# Editing a nanobody against a DUF3247 family protein

The surface this nanobody covers on its target, a DUF3247 family protein from Xanthomonadaceae, consists of several strands, a loop bearing a pair of leucines, and the tail of the chain. It offers both hydrophobic side chains and backbone groups available for hydrogen bonding.

Target sequence: MSKYADAVHTDPETIAALQAWLPHLPEQAQVLVLLDDGTQVSGTVSVRPTLQTFRDHHEHEGINGVLRLDDLLDPAQQHYIWLDRIREVQPLAPAS

Starting nanobody (VHH): QVQLQESGGGLVQAGGSLRLSCTYSGQTDNINAMGWFRQAPGKERETVATINWRGDSTQYADAVKGRFTISRDNAKDTVYLEMNSLKPEDTAVYYCASLTIDSSRRADINWGQGTQVTVSS

Here is the predicted structure of the unmutated complex.
């Protein structure tokens, strides 16, 4: 099964930026993620994301990754976030 | 801290409608999301609907999709749950909850006291 993404990346600077997110997204971390469209998503990292090869809709190959968050308010809700859409990751501390 | 007050519950016939209200007060700048939850006797509390404050997105439990609508009115500091086509299975205590994230990045969930909804056949 071919994996498809809306965007893929081949330039080293962009790939390095994607890779730089990974240490901030360990499994079970609670985070607030700011996306490039200004939306914010809060959640628990269900699985540590990895960089992988995808094809775009023009069949070009490149790098991206998917972050899955379980929503903090409704843990049954999952968010699937492309790593190249992330502008900021803020760690959260649990309250009592 | 955020305080929540629910209202609008009551007894209604199957097929009827109700609108629940949740008024929020206190440190409301910290609100990141709000939602409606429900708990029927002998069952665990379950999600009904949520609304994200920072993207205006909504989500619904499968059991209520197409029948319930969550919305917010910032001028009145209120979140609503419009419930249509009510079924006896919707009978429960309905709770409002808020997710707050403060300037120190502490996340907390605040709960209201609940309002009873009873749907008779």
């Amino acid at each position: 099964m071919s994996k498809y993404a809306d965007a893929v990346h081949t330039d080293p600077e962009t790939i390095a930026a994607l890779q730089a997110w990974l240490p901030h997204l360990p499994e079970q971390a609670q985070v607030l993620v700011l996306l490039d469209d200004g939306t914010q998503v809060s959640g628990t990292v269900s699985v540590r994301p990895t960089l992988q090869t995808f094809r775009d809709h023009h069949e070009h190959e490149g790098i991206n990754g998917v972050l899955r968050l379980d929503d903090l308010l409704d843990p049954a809700q999952q968010h699937y976030i492309w790593l190249d859409r992330i502008r900021e990751v803020q760690p959260l501390a649990p309250a009592s | 801290q955020v305080q929540l007050q629910e209202s609008g519950g009551g007894l209604v016939q199957a097929g009827g409608s109700l609108r629940l209200s949740c008024t929020y007060s206190g440190q409301t700048d910290n609100i990141n999301a709000m939602g409606w939850f429900r708990q029927a006797p002998g069952k665990e509390r379950e999600t009904v609907a949520t609304i994200n404050w920072r993207g205006d997105s909504t989500q619904y439990a499968d059991a209520v999709k197409g029948r319930f609508t969550i919305s917010r009115d910032n001028a009145k500091d209120t979140v609503y749950l419009e419930m249509n086509s009510l079924k006896p299975e919707d009978t429960a205590v309905y709770y409002c909850a808020s997710l707050t994230i403060d300037s120190s990045r502490r996340a907390d969930i605040n709960w209201g006291q609940g309002t009873q909804v009873t749907v008779s056949s």

All structures and changes in binding described here are computed, not measured. Residues are numbered sequentially along each chain, with no antibody scheme. Target residues are always labelled as such, and all others belong to the binder. Each round starts from the best design so far, and edits carry forward only where stated.

## Round 1: L99Y

With L99Y in place, the binder is predicted to bind far worse than the starting design. L99, in CDR3, rests against target L72 and L73, whereas the tyrosine variant cannot be placed reliably on the target. A longer, rigid side chain with a polar tip may not fit against these leucines.

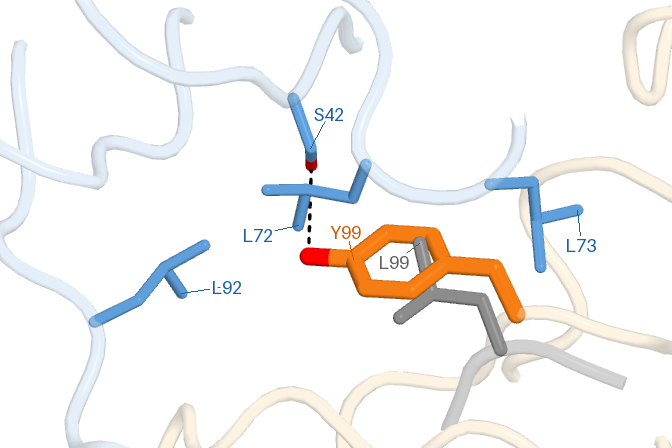
L99Y beside target S42, L72, L73 and L92, with the old side chain in gray, the new one in orange and the target's residues in blue. Dashes in these pictures mark polar contacts in a single prediction; the text follows the consensus of the predictions, so the two can differ.

## Round 2: N52Y

The N52Y variant is expected to bind about as well as the starting design. In CDR2, N52 hydrogen-bonds to the backbone of target Q40. Tyrosine instead lies against target Q40, V41 and D71, and bonds to target D71 and the backbone of target S42. R54 gains contact with target L34, but A107 loses its backbone bond to target A93. The gains and losses appear to cancel.

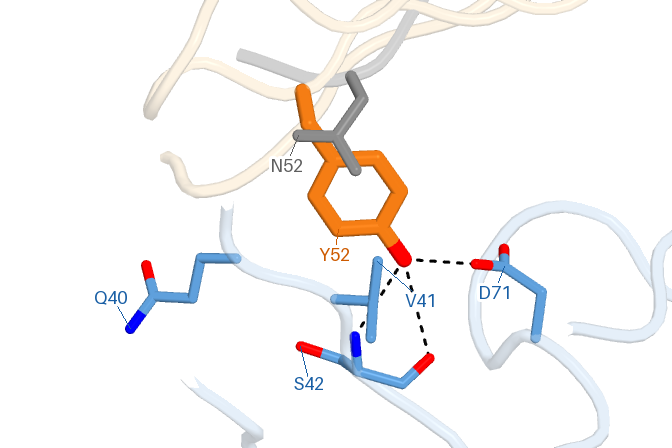
N52Y with target Q40, V41, S42 and D71.

## Round 3: N32Y

For predicted binding, N32Y is beneficial, and it is kept. This CDR1 position trades a hydrogen bond to target S42 for packing against target L32. Elsewhere, R54 gains a backbone-to-backbone bond with target Q40 and R105 bonds to target Q90, while A107 loses its backbone bond to target A93. Covering a leucine with an aromatic ring plausibly pays more than the small polar contact it replaces.

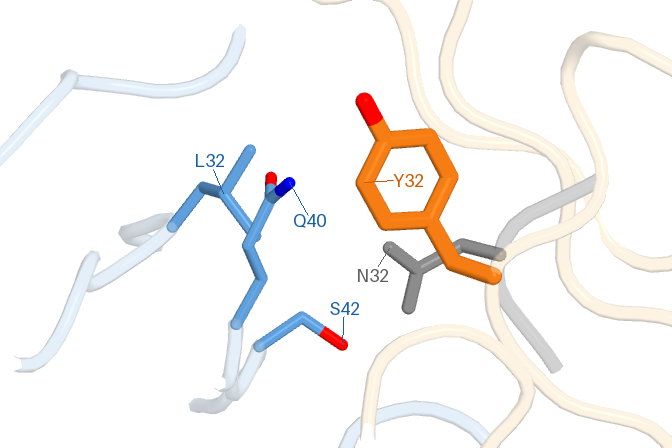
N32Y with target L32, Q40 and S42.

## Round 4: S98L+I101E

If S98L+I101E is introduced, binding is expected to weaken greatly. Within CDR3, S98 only grazes target L73, while I101 sits against target L32 and L92. The variant has no dependable bound structure. A charged glutamate between leucines would be costly, but the added bulk at position 98 could also be responsible.

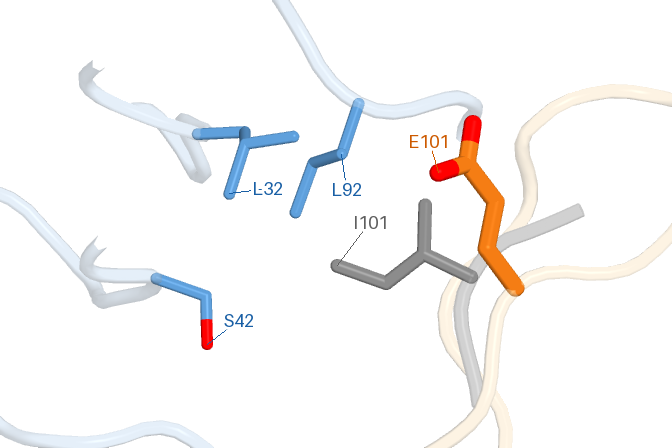
I101E laid onto the earlier design's pose, with target L32, S42 and L92.

## Round 5: W53L

Relative to the best design so far, W53L makes the modelled interaction stronger, and it joins N32Y. Neither tryptophan nor leucine at this CDR2 position keeps a consistent contact with the target, although A107 recovers its backbone bond to target A93. The effect may be indirect, since local contacts do not explain it.

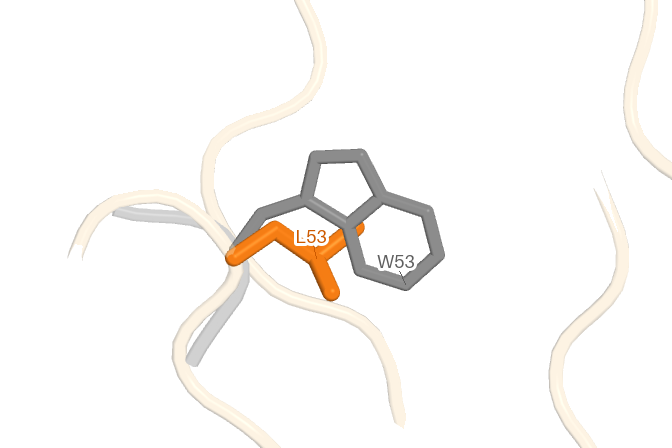
W53L, with no target residue near enough to draw.

## Round 6: A107L

The binder is changed by A107L, and a large predicted impairment follows. In CDR3, leucine keeps alanine's backbone bond to target A93, adds one to target A95, and reaches target Q30, L72 and L92. R106 also meets target A95.

Across the interface, however, Y32 leaves target L32, and N52 and R54 lose their bonds to the backbone of target Q40, though Y32 and R54 form different bonds to that residue. The better local fit seems to come at the expense of CDR1 and CDR2.

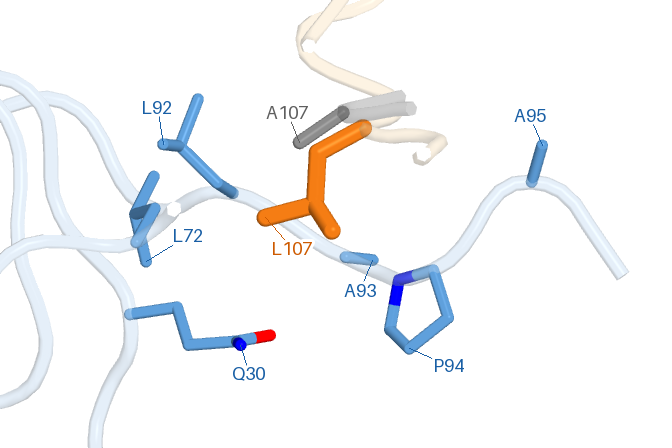
A107L with target Q30, L72 and L92 through A95.

## Round 7: Q59N+A107P

With Q59N+A107P in place, the binder is predicted to bind better, and both edits carry forward. In CDR2, N59 touches target Q77 just as glutamine does. Proline, which has no backbone NH, gives up the bond to target A93 and lies against target L92, while R106 gains contact with target A95 and S96. Proline may hold CDR3 in a useful shape, but neither edit is tested alone, so the credit belongs to the pair.

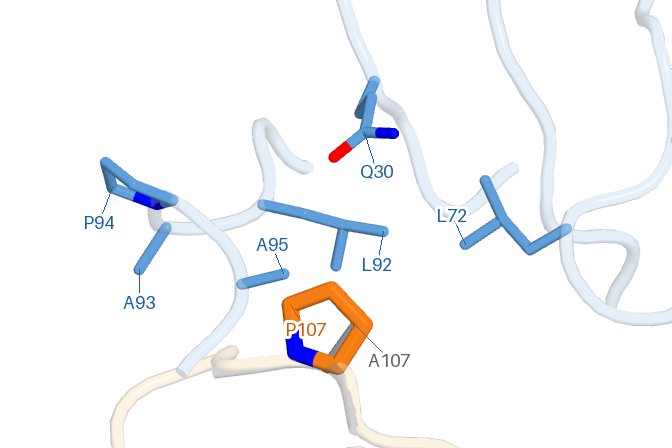
A107P with target Q30, L72 and L92 through A95.

## Round 8: N59F

The N59F variant is much like the best design so far in computed binding. Asparagine and phenylalanine both lean on target Q77, and the ring finds no further partner. This suggests that position 59 tolerates quite different side chains.

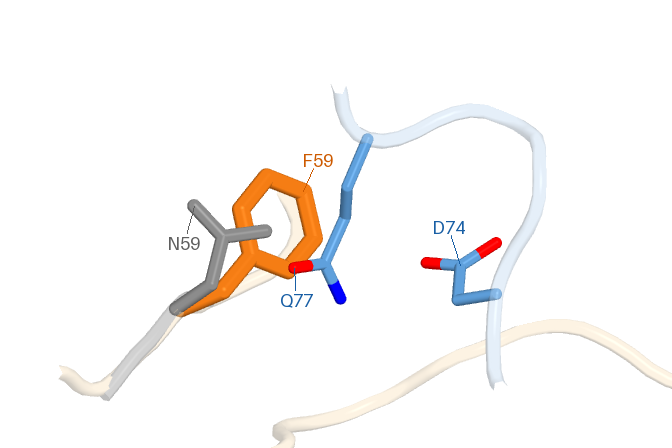
N59F with target D74 and Q77.

## Round 9: Y32P

For binding to the target, Y32P is predicted to be harmful. Tyrosine covers target L32, whereas proline merely brushes target S42. I101 also loses target L32, and R106 loses target S96. This supports the value of covering that leucine, although proline may also distort CDR1.

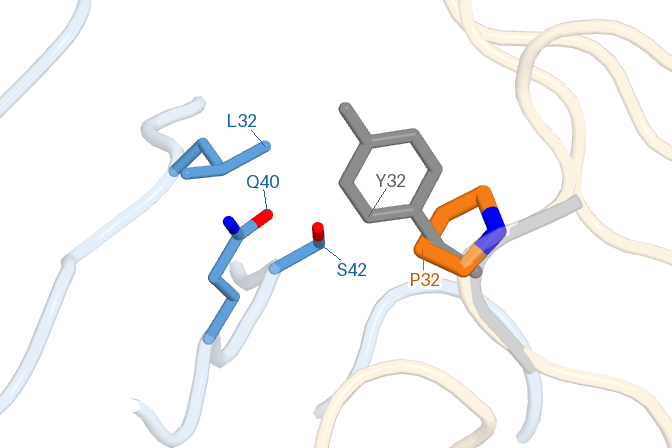
Y32P with target L32, Q40 and S42.

## Round 10: D29E

If D29E is introduced, binding is expected to stay about the same. This CDR1 position has no lasting contact with the target before or after, and the edit preserves the charge while adding only a methylene group.

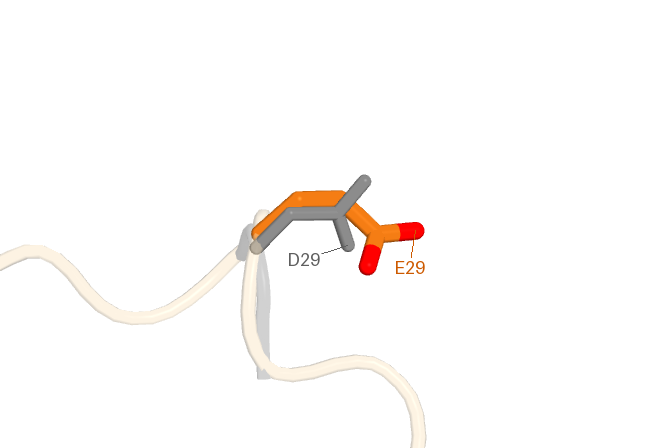
D29E, with no target residue close enough to show.

## Round 11: L99Y

Relative to the best design so far, L99Y makes the predicted interaction far weaker. L99 here rests on target L72, and with tyrosine the binding arrangement is again uncertain. The same result in a second background suggests that the problem lies with tyrosine at this site.

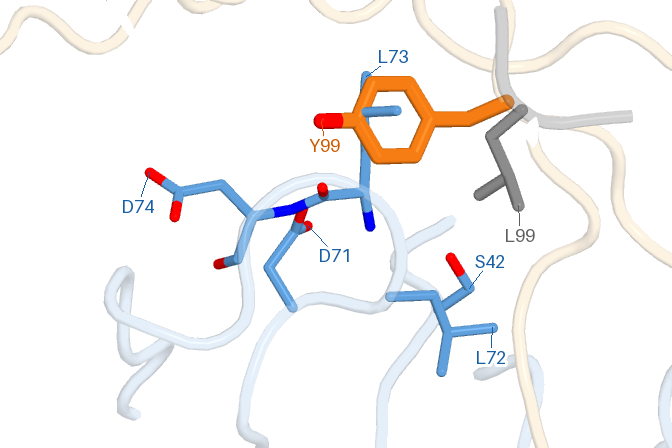
L99Y laid onto the earlier design's pose, with target S42 and D71 through D74.

## Round 12: R54F

The edit is R54F, and what follows is a drop in modelled binding. In CDR2, R54 both lies along target Q40 and pairs with its backbone. Phenylalanine keeps the packing but loses the hydrogen bond. Because that bond uses main-chain atoms, the ring probably disrupts it indirectly, by shifting the loop.

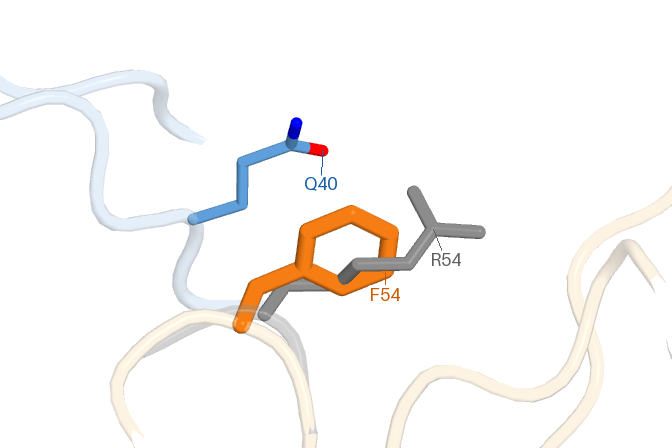
R54F with target Q40.

## Round 13: R106Q

With R106Q in place, the binder is predicted to bind about equally well. R106, in CDR3, lies against target A93, A95 and S96 and bonds to the backbone of target P94. Glutamine retains that bond and replaces the packing with a hydrogen bond to target S96, apparently an even exchange.

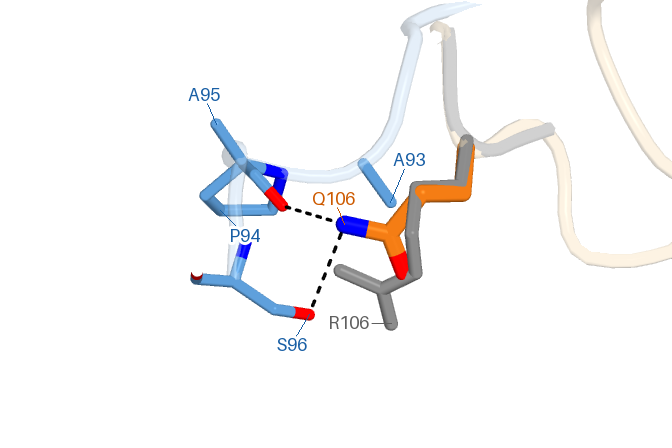
R106Q with target A93, P94, A95 and S96.

## Round 14: G55E

The G55E variant is computed to be a weaker binder than the best design so far. G55, in CDR2, hardly reaches target T39. Glutamate makes fuller contact there, but I101 loses target L32. Glycine can adopt backbone angles that strain other residues, so a change in loop shape is one possible cause.

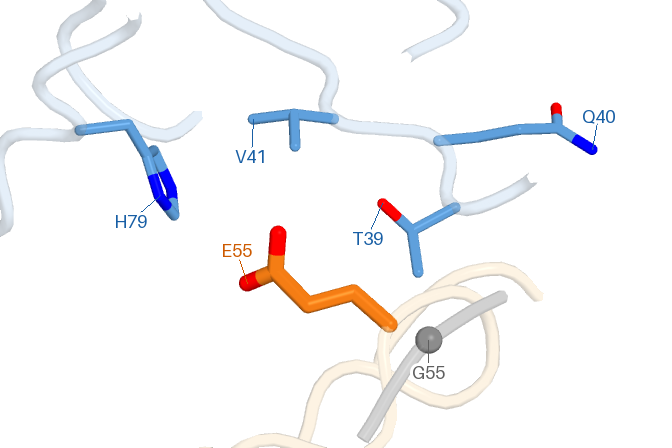
G55E with target T39, Q40, V41 and H79.

## Round 15: R54K+R106G

For predicted binding, R54K+R106G is harmful. Lysine keeps the backbone bond with target Q40 but loses arginine's packing there. Glycine gives up R106's hold on the target's tail, leaving only a glancing contact with target A93. R105 also loses target L92 and its backbone bond to target A93, and I101 loses target L32. CDR3 appears to loosen, though the cost cannot be assigned to either edit alone.

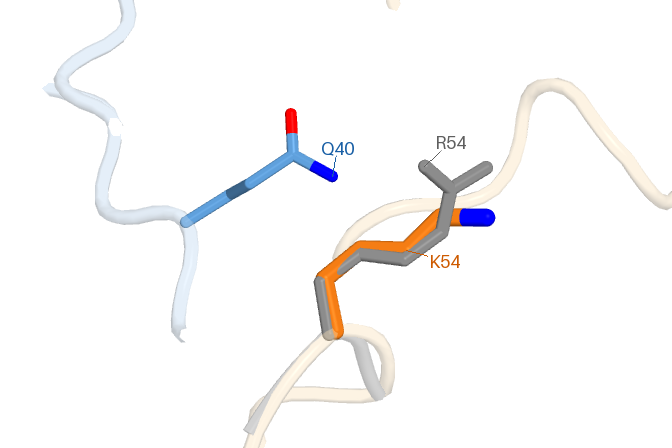
R54K with target Q40.

## Round 16: M34V

If M34V is introduced, little change in binding is expected. Methionine and valine at this CDR1 position each only skim target L73, so the shorter side chain seems to have little interface to lose.

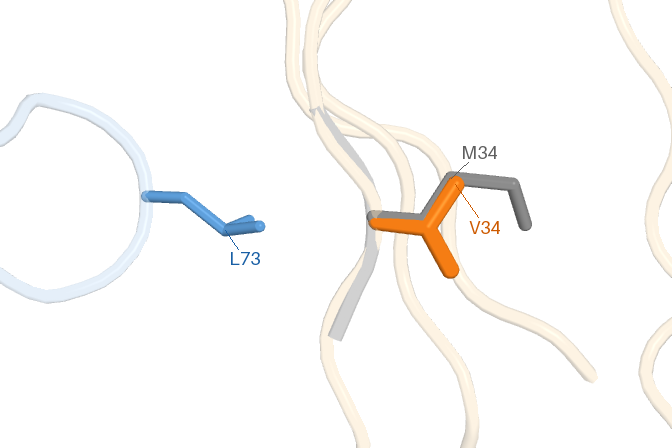
M34V with target L73.

## Round 17: I101W+R105Y

Relative to the best design so far, I101W+R105Y makes the modelled interaction far weaker. In CDR3, I101 covers target L32 and L92, while R105 lies across target Q90 and L92 and pairs with the backbone of target A93. No trustworthy complex emerges for the variant. Aromatic rings may overcrowd the area around target L92, with either edit or both responsible.

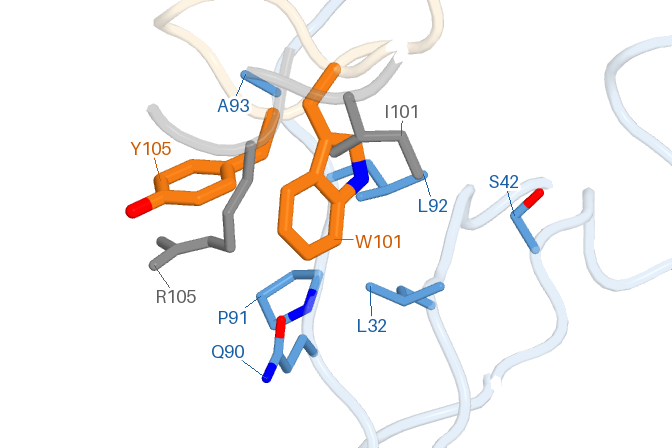
I101W+R105Y laid onto the earlier design's pose, with target L32, S42 and Q90 through A93.

## Round 18: P107T

The binder is changed by P107T, and predicted binding falls sharply. Threonine keeps proline's contact with target L92 and adds backbone bonds to target A93 and A95. Y32 gains bonds to the backbone of target Q40 and S42, and packs against the latter. However, N52 and R54 lose their hold on target Q40. As in round 6, closer pairing with the tail accompanies lost CDR2 backbone bonds, which suggests an unfavorable shift in how the binder sits.

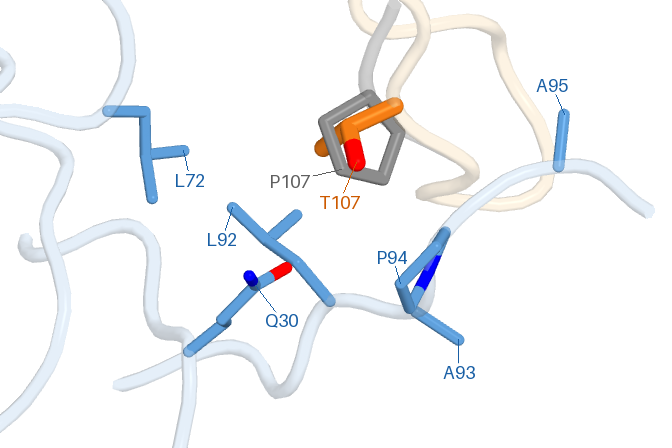
P107T with target Q30, L72 and L92 through A95.

## Round 19: T50Y+L99V

With T50Y+L99V in place, the binder is predicted to bind far worse. Position 50, in CDR2, exchanges a hydrogen bond to target Q77 for contact with target D71, and position 99 moves from target L72 to target L73. Both Y32 and I101 come off target L32. Uncovering that leucine plausibly contributes, but the effects of the two edits cannot be separated.

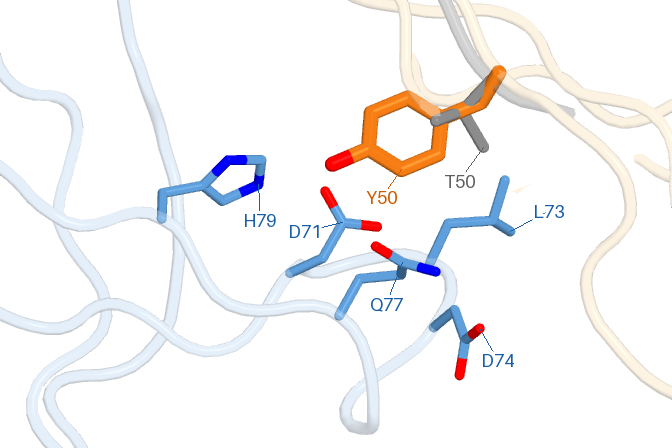
T50Y with target D71, L73, D74, Q77 and H79.

## The final design

The best design overall is N32Y+W53L+Q59N+A107P. It is predicted to bind far better than the starting nanobody, and its interface is modelled with confidence.

Final sequence: QVQLQESGGGLVQAGGSLRLSCTYSGQTDNIYAMGWFRQAPGKERETVATINLRGDSTNYADAVKGRFTISRDNAKDTVYLEMNSLKPEDTAVYYCASLTIDSSRRPDINWGQGTQVTVSS

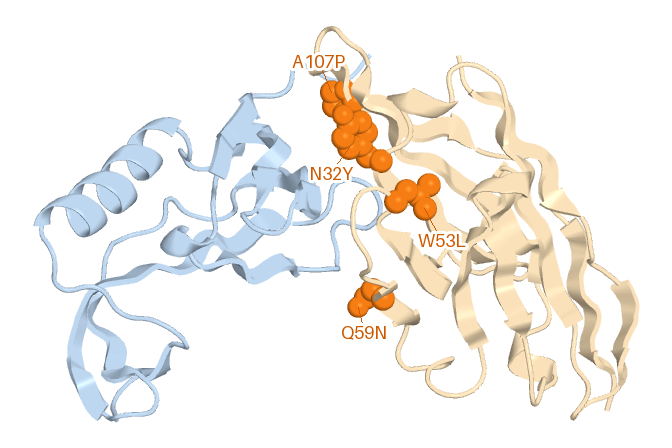
The whole final complex, with the target in pale blue, the binder in pale orange and the side chains that differ from the start as orange spheres.

## What this target wants from a binder

The predictions favor well-fitted hydrophobic cover for the target's leucines: an aromatic Y32 on target L32, an aliphatic L99 on target L72, I101 across target L32 and L92, and a compact P107 on target L92. Framework F37 and CDR3 I109 cover target L73, and framework T47 bonds to target D74, though no round tests these positions.

They also favor holding the target's backbone in two regions at once. In CDR2, N52 and R54 bond to target Q40, with arginine preferred to phenylalanine at 54, leucine to tryptophan at 53 and glycine to glutamate at 55. In CDR3, R105 pairs with target A93, while a long polar side chain at 106, arginine or glutamine, engages target P94. The small polar T50 adds a bond to target Q77. Positions 29, 34, 52 and 59 accept the single edits tried without a predicted gain.

The predictions argue against tyrosine at 99, proline at 32, and leucine or threonine at 107. Charge or bulk at 101 also looks risky, as do the other changes in the unfavorable pairs, though none is tested alone. Extra contacts at one position are a poor guide to predicted binding when they come with uncovering target L32 or breaking CDR2's bonds to the backbone of target Q40.